# Edits to a minibinder against an archaeal Mrr domain protein

The target was a restriction endonuclease type IV Mrr domain-containing protein from Archaea.

Target sequence: MPMKKNFDIIYPEKEFGEGCDIVAVNRKIVYLVEFKKCNLSISDANKAARQIKLTEEKLIVNNKIPDNNTLVRIVLHDDHGGCYVYSQAQIELERRKIKRQPLSSASKLLRRLYDLYKKSCKN

Starting binder sequence: MTREEVIDKLFEAIEHADTEGFNYYYRLGRKLGLITFESLKRAVEEDDPHAWLVKEIGLNLDAYENQ

The predicted pose of the binder on its target:
């Protein structure tokens, strides 16, 4: 029987004063997730990449990432009607190994992280 | 245990980068006759987030074909 796996949740803005919106980490994998409402421009992609890179650096300095973890970088965006993803934004995210994930097709884990982030904002 | 529950556990294992959990539930699903390699491969490949994540965590699905 495999062991039950849970993620530790980090909110970089609360913990470090800056960074991407939410981090989920276990011994094997680290999710760094930036949420975007609606349109995803080149400027949004560049900002998300900067926030994710900053967060990676903060996690390392604070010993929050074990060696040999897989880092998974995601921009999770609301894709309801009328929202656009510019092709150059997608290209830029891919170049930096950041997955562009529409909310409508997000995994159960990503939907849970989105819900946790929204709850953290309603305080 | 149902086929849906096996697939859910396999997807959860992928999301956690839990190769040992994936092996366990794959073997269990095969033993109980709930999945085949082909049905699992199709389920993963038709679900873009998991198809992508399988590659990121280095899980080789084709290694399960002969088990």
């Amino acid at each position: 029987m495999p062991m039950k796996k849970n993620f530790d949740i980090i909110y970089p803005e609360k913990e470090f004063g800056e960074g991407c919106d939410i981090v989920a980490v276990n011994r094997k994998i680290v999710y760094l997730v930036e949420f975007k409402k609606c349109n995803l421009s080149i400027s949004d992609a560049n900002k998300a990449a900067r926030q994710i890179k900053l967060t990676e650096e903060k996690l390392i300095v604070n010993n929050k990432i074990p060696d040999n973890n897989t880092l998974v970088r995601i921009v999770l965006h609301d894709d309801h009607g009328g929202c656009y993803v510019y092709s150059q934004a997608q290209i830029e995210l891919e170049r930096r190994k950041i997955k562009r994930q529409p909310l409508s097709s997000a995994s159960k884990l990503l939907r849970r992280l989105y819900d946790l982030y929204k709850k953290s904002c309603k305080n | 245990m149902t086929r849906e529950e096996v697939i859910d556990k396999l997807f959860e294992a992928i999301e956690h980068a839990d190769t040992e959990g994936f092996n366990y539930y794959y073997r269990l699903g095969r033993k109980l006759g709930l999945i085949t390699f082909e049905s699992l491969k199709r389920a993963v490949e038709e679900d873009d987030p998991h198809a992508w994540l399988v590659k990121e965590i280095g899980l080789n699905l084709d290694a399960y074909e002969n088990q």

All structures were computed, so every effect on binding described here is a prediction rather than a measurement.

## Round 1: G21T

The starting design served as the first template. Its G21, in helix 2, only grazed target P2. With G21T, the ranking was essentially unchanged, and the edit was not kept. Threonine found no lasting partner. Elsewhere, binder P49 settled against target A106, and binder H16 lost its backbone hydrogen bond to target N26.

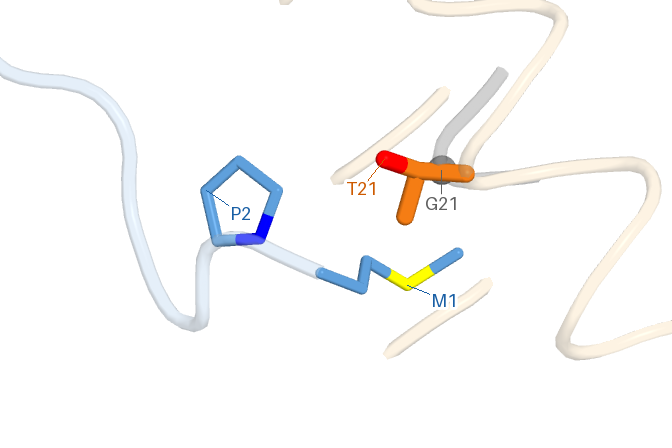
G21T near target M1 and P2, with the old side chain in gray, the new one in orange and target residues in blue. Only one of the repeated predictions is pictured each time, with dashes for its possible hydrogen bonds; the discussion ignores those that don't recur across predictions.

## Round 2: D18M

D18M replaced a binder loop aspartate that lightly touched target M3 and K5. The variant ranked far worse and was dropped. It could not be placed reliably on the target, a result that such faint contacts did not explain. The aspartate may have supported the loop's shape or complemented nearby lysines.

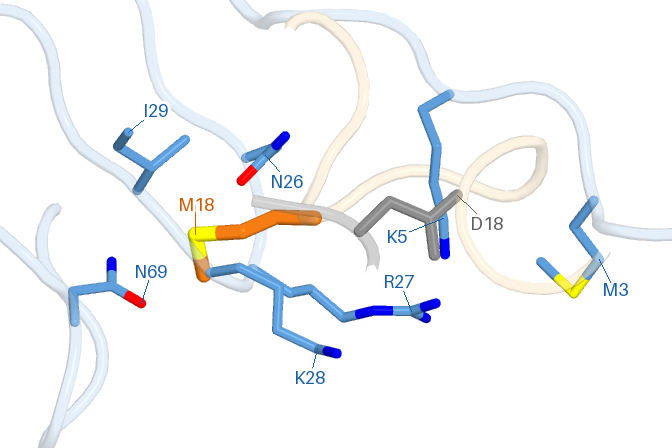
D18M overlaid on the template's pose, with target residues including M3, K5, K28 and I29.

## Round 3: K9E

Binder K9, in helix 1, had no persistent contact with the target. The charge reversal K9E outperformed the template in silico and was carried forward. E9 formed a salt bridge with target K4. Exchanging a positive side chain for a negative one probably suited this lysine-rich stretch of the target in general, beyond that particular pairing.

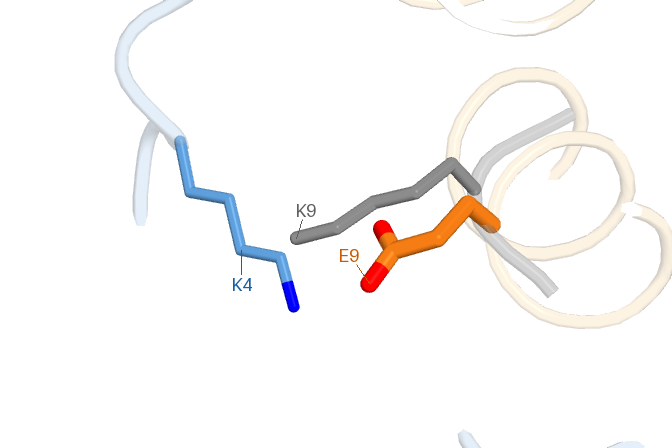
K9E beside target K4.

## Round 4: E56T

E56T shortened a glutamate in binder helix 4 that brushed target T70. The result was a much poorer predicted binder, and the template stood. No dependable binding pose emerged. The marginal contact offered little explanation, although threonine branches close to the backbone and may have suited the helix less well.

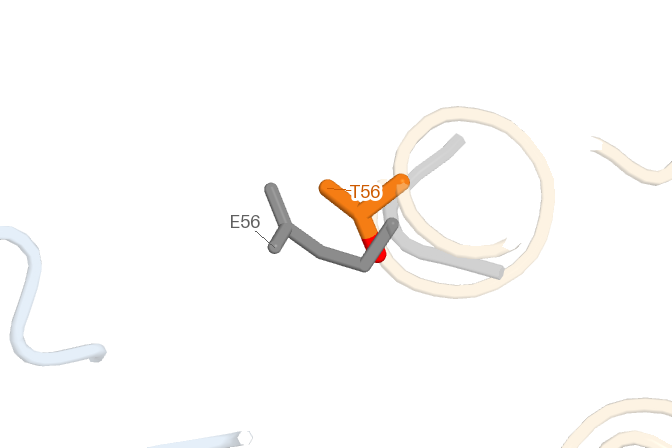
E56T overlaid on the template's pose, with no target residue near enough to be drawn.

## Round 5: E12K+A17E+L53F

Binder E12, in helix 1, formed salt bridges with target K4 and R112. Loop residue A17 rested against target K28 and I29, while L53 in helix 4 grazed target I29, Y31 and V72. Together, E12K+A17E+L53F ranked far worse and were rejected. The model no longer gave a trustworthy complex. Lysine facing basic residues could have been repelled, and the larger side chains at 17 and 53 could have crowded the interface, but these effects were not separable.

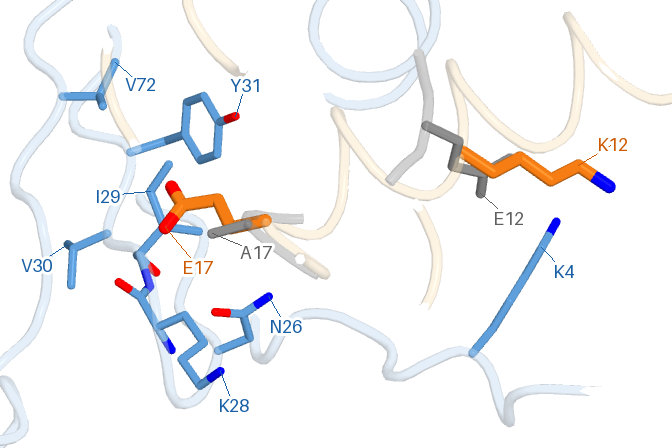
A17E and E12K overlaid on the template's pose, with target residues including K4, K28 and I29.

## Round 6: E56Q

E56Q removed the charge from the binder glutamate at the edge of target T70 while preserving its length. The variant ranked level with the template and was not adopted. Q56 made only glancing contact with target T70 and V72. Negative charge therefore seemed dispensable here, and the loss with threonine more likely reflected side-chain shape or helix preference.

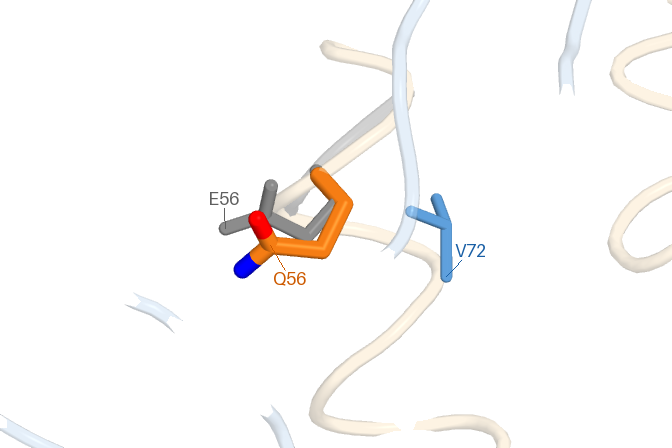
E56Q near target V72.

## Round 7: E12V+A17L+P49I

In the template, E12 paired with target K4 and R112, A17 lay against target K28 and I29, and P49 in helix 4 skimmed target Q101 and S105. With E12V+A17L+P49I the modelled interface deteriorated, and the set was discarded.

V12 had no stable partner, while L17 kept the alanine's neighbors. I49 reached target K99, Q101 and L110, and binder L53 closed onto target V72. Losing the salt bridges may have outweighed the added packing, though no edit was tested alone.

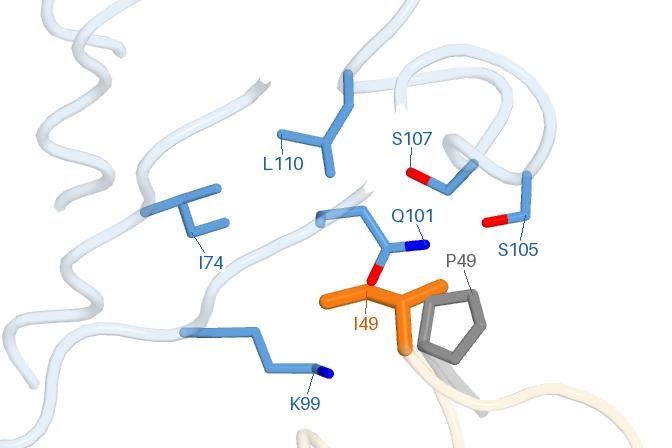
P49I among target I74, K99, Q101 and L110.

## Round 8: L53P

L53P put proline in helix 4, where the binder's leucine loosely touched target I29, Y31 and V72. It underperformed severely in silico and was abandoned. The binder's placement became uncertain. Proline cannot donate a backbone hydrogen bond, so it plausibly distorted the helix that also presented binder D48 and W52 to the target.

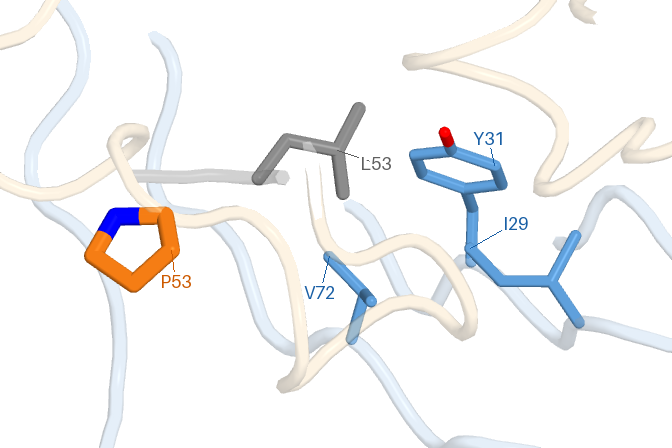
L53P overlaid on the template's pose, near target I29, Y31 and V72.

## Round 9: E15Y+G21S+E56D

Binder E15, in helix 1, lay against target S107 and L109, hydrogen-bonded to the L109 backbone, and made a backbone hydrogen bond to target Y31. Binder G21 and E56 only brushed target P2 and T70, respectively. E15Y+G21S+E56D gave a far poorer predicted binder, leaving the template in place.

No credible pose was found. Tyrosine may have disrupted the glutamate's hydrogen bonding, but shortening residue 56 had already been costly in round 4, so the cause remained open.

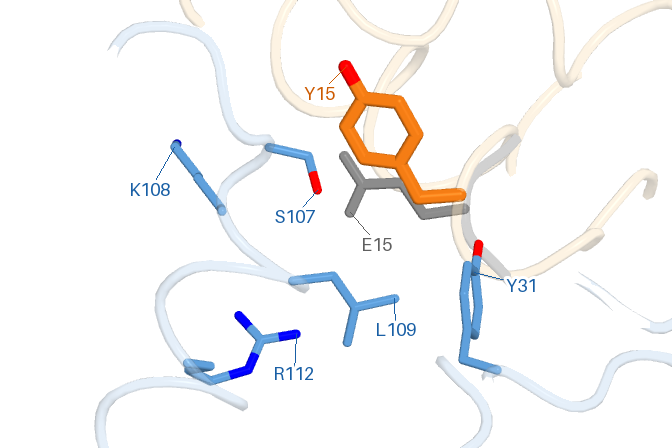
E15Y with target Y31, S107, K108, L109 and R112.

## Round 10: Y24N+L53Y+I57Y

Binder Y24, in helix 2, covered target M1 and P2. In helix 4, L53 lightly touched target I29, Y31 and V72, and I57 did the same with target I29 and T70. The combination Y24N+L53Y+I57Y ranked far worse and was not retained.

N24 lost steady contact with the target. Y53 lay against target Y31 and hydrogen-bonded to target S107, while Y57 leaned on target T70. These additions may have failed to offset the lost aromatic packing at the target's N-terminus, or the bulky tyrosines may themselves have strained the fit.

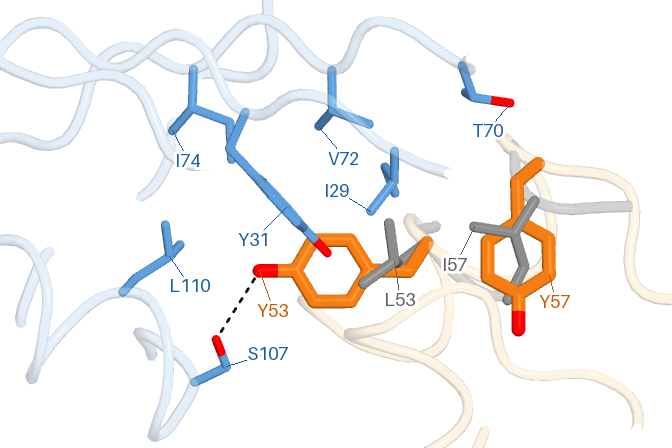
L53Y and I57Y with target residues including Y31, T70, V72 and S107.

## Round 11: E4S

E4S changed a glutamate early in binder helix 1 that had no regular target partner. The ranking hardly moved, and the template was kept. Serine was equally unengaged, consistent with a position outside the interface.

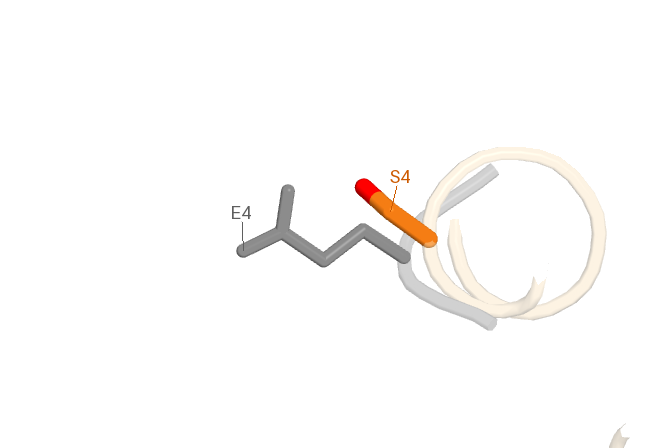
E4S, with no target residue close enough to be shown.

## Round 12: G21T+P49F+E56Q

All the residues changed by G21T+P49F+E56Q had been marginal contacts: binder G21 with target P2, P49 with target Q101 and S105, and E56 with target T70. The modelled interface improved, and this variant became the template.

F49 spread across target I74, K99, Q101, S107 and L110, and binder E15 gained a hydrogen bond to target S107. T21 and Q56 remained peripheral. Since G21T and E56Q had each been neutral alone, the likeliest source of the gain was the phenyl ring covering nonpolar surface around target I74 and L110. P49F was not tested by itself, however.

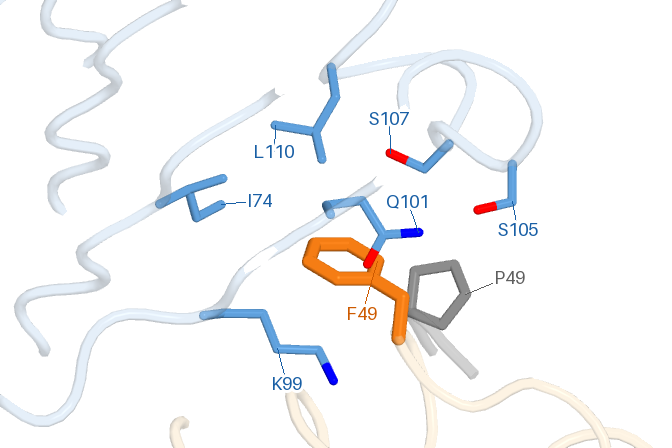
P49F among target I74, K99, Q101, S107 and L110.

## Round 13: L53I

L53I exchanged the binder leucine bordering target I29, Y31 and V72 for its isomer. Predicted binding was about the same, and leucine stayed. I53 sat more firmly against target V72 without evident benefit, suggesting that either medium-sized aliphatic side chain fitted.

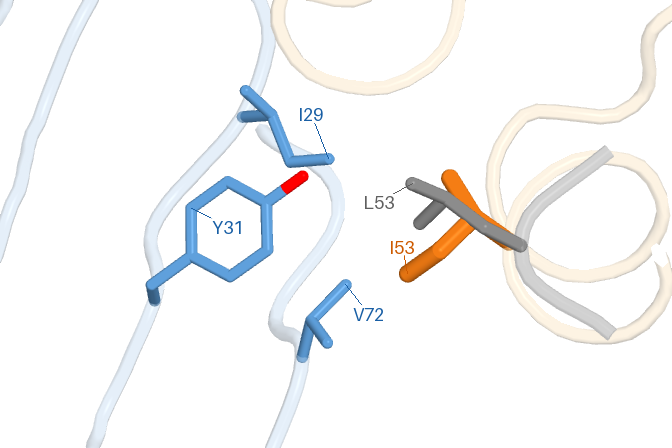
L53I beside target I29, Y31 and V72.

## Round 14: E9D

E9D shortened the binder glutamate that formed a salt bridge with target K4. The variant ranked on a par with the template, which kept E9. Aspartate made no sustained target contact. The gain in round 3 thus probably owed more to the change in charge than to the salt bridge itself.

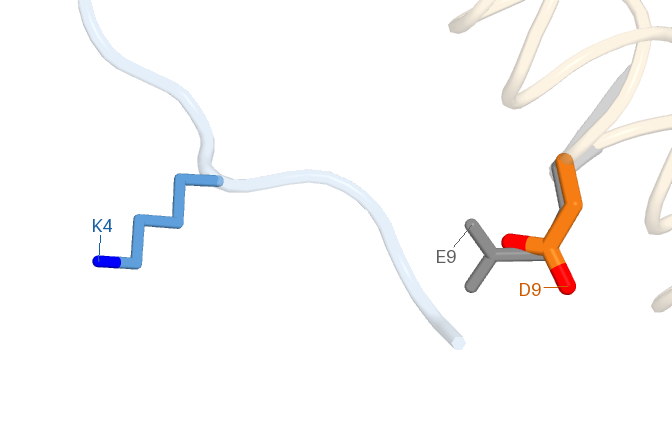
E9D near target K4.

## Round 15: D8K+D48P+F49D

Binder D8, in helix 1, formed a salt bridge with target K108, and D48, in helix 4, formed one with target K99. Binder F49 covered target I74, K99, Q101, S107 and L110. D8K+D48P+F49D underperformed by a wide margin in silico and was set aside.

K8 placed positive charge close to target K108, and P48 made no lasting contact. D49 took over the salt bridge to target K99 and hydrogen-bonded to target Q101, but no longer covered I74 or L110. Binder E15 also lost its hydrogen bonds to target S107 and the L109 backbone. Repulsion and lost nonpolar packing could both have contributed.

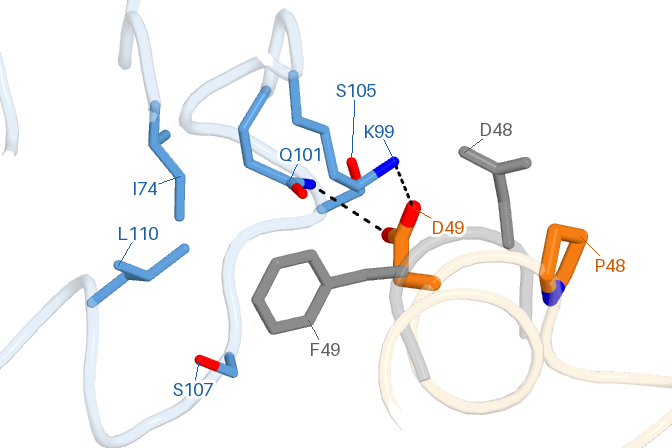
F49D and D48P with target I74, K99, Q101 and L110.

## Round 16: E12K+H16F+E20R

Binder E12 bridged target K4 and R112, and E20 in helix 2 rested on target P2. Binder H16, in helix 1, lay against target F7, hydrogen-bonded to the target K5 backbone, and made a backbone hydrogen bond to target N26. E12K+H16F+E20R was a poorer predicted binder and was not carried forward.

Neither K12 nor R20 held a target contact. F16 lay along target K5, N6 and F7 and kept the bond to N26, but its ring could not hydrogen-bond to K5. Binder L53 gained packing with target V72, whereas E9 lost its salt bridge and E15 its bonds to target S107 and L109. Added positive charge near a basic surface was a plausible cause, though not separable from H16F.

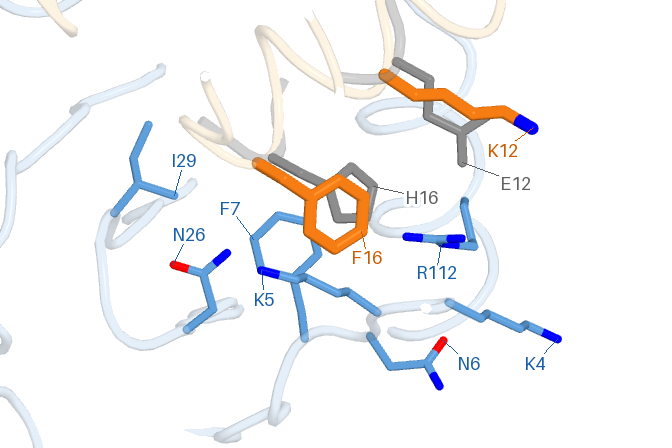
H16F and E12K with target residues including K4, K5, F7, N26 and R112.

## Final design and the target's preferences

The best design was the template from round 12, carrying K9E+G21T+P49F+E56Q. It ranked far better than the start, and its interface was predicted with confidence.

Final binder sequence: MTREEVIDELFEAIEHADTETFNYYYRLGRKLGLITFESLKRAVEEDDFHAWLVKQIGLNLDAYENQ

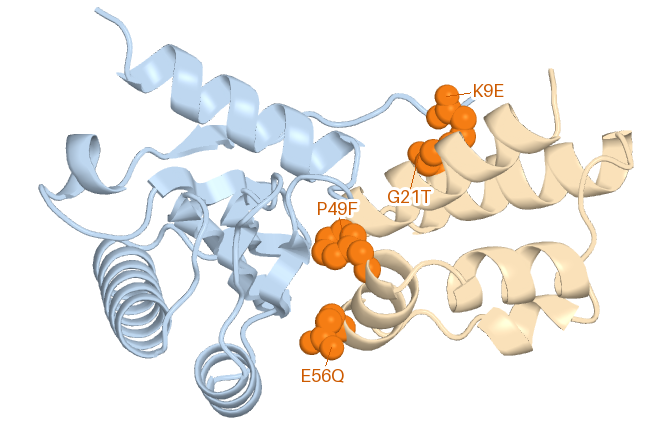
The final complex, with the target in pale blue, the binder in pale orange and side chains that differ from the start as orange spheres.

The predictions favored acidic binder residues facing the target's basic ones: D8 opposite K108, E12 opposite K4 and R112, D48 opposite K99, and either glutamate or aspartate at 9. Binder E15 and H16 supplied hydrogen bonds around target L109 and K5, while the small A17 fitted against target K28 and I29.

They also favored aromatic packing, with binder F49 over target I74 and L110, W52 on target V72 and K99, and Y24 on target M1 and P2, assisted at P2 by E20. Binder position 53 accepted leucine or isoleucine, and position 56 glutamate or glutamine. Support for most of these preferences came from combined edits, and W52 was never varied.

Among single edits, D18M, L53P and E56T were each expected to hurt greatly, although the original residues hardly touched the target. More tentatively, the predictions argued against positive charge at binder positions 8, 9, 12 and 20, and against trading the salt bridges of E12 or the ring of Y24 for contacts elsewhere.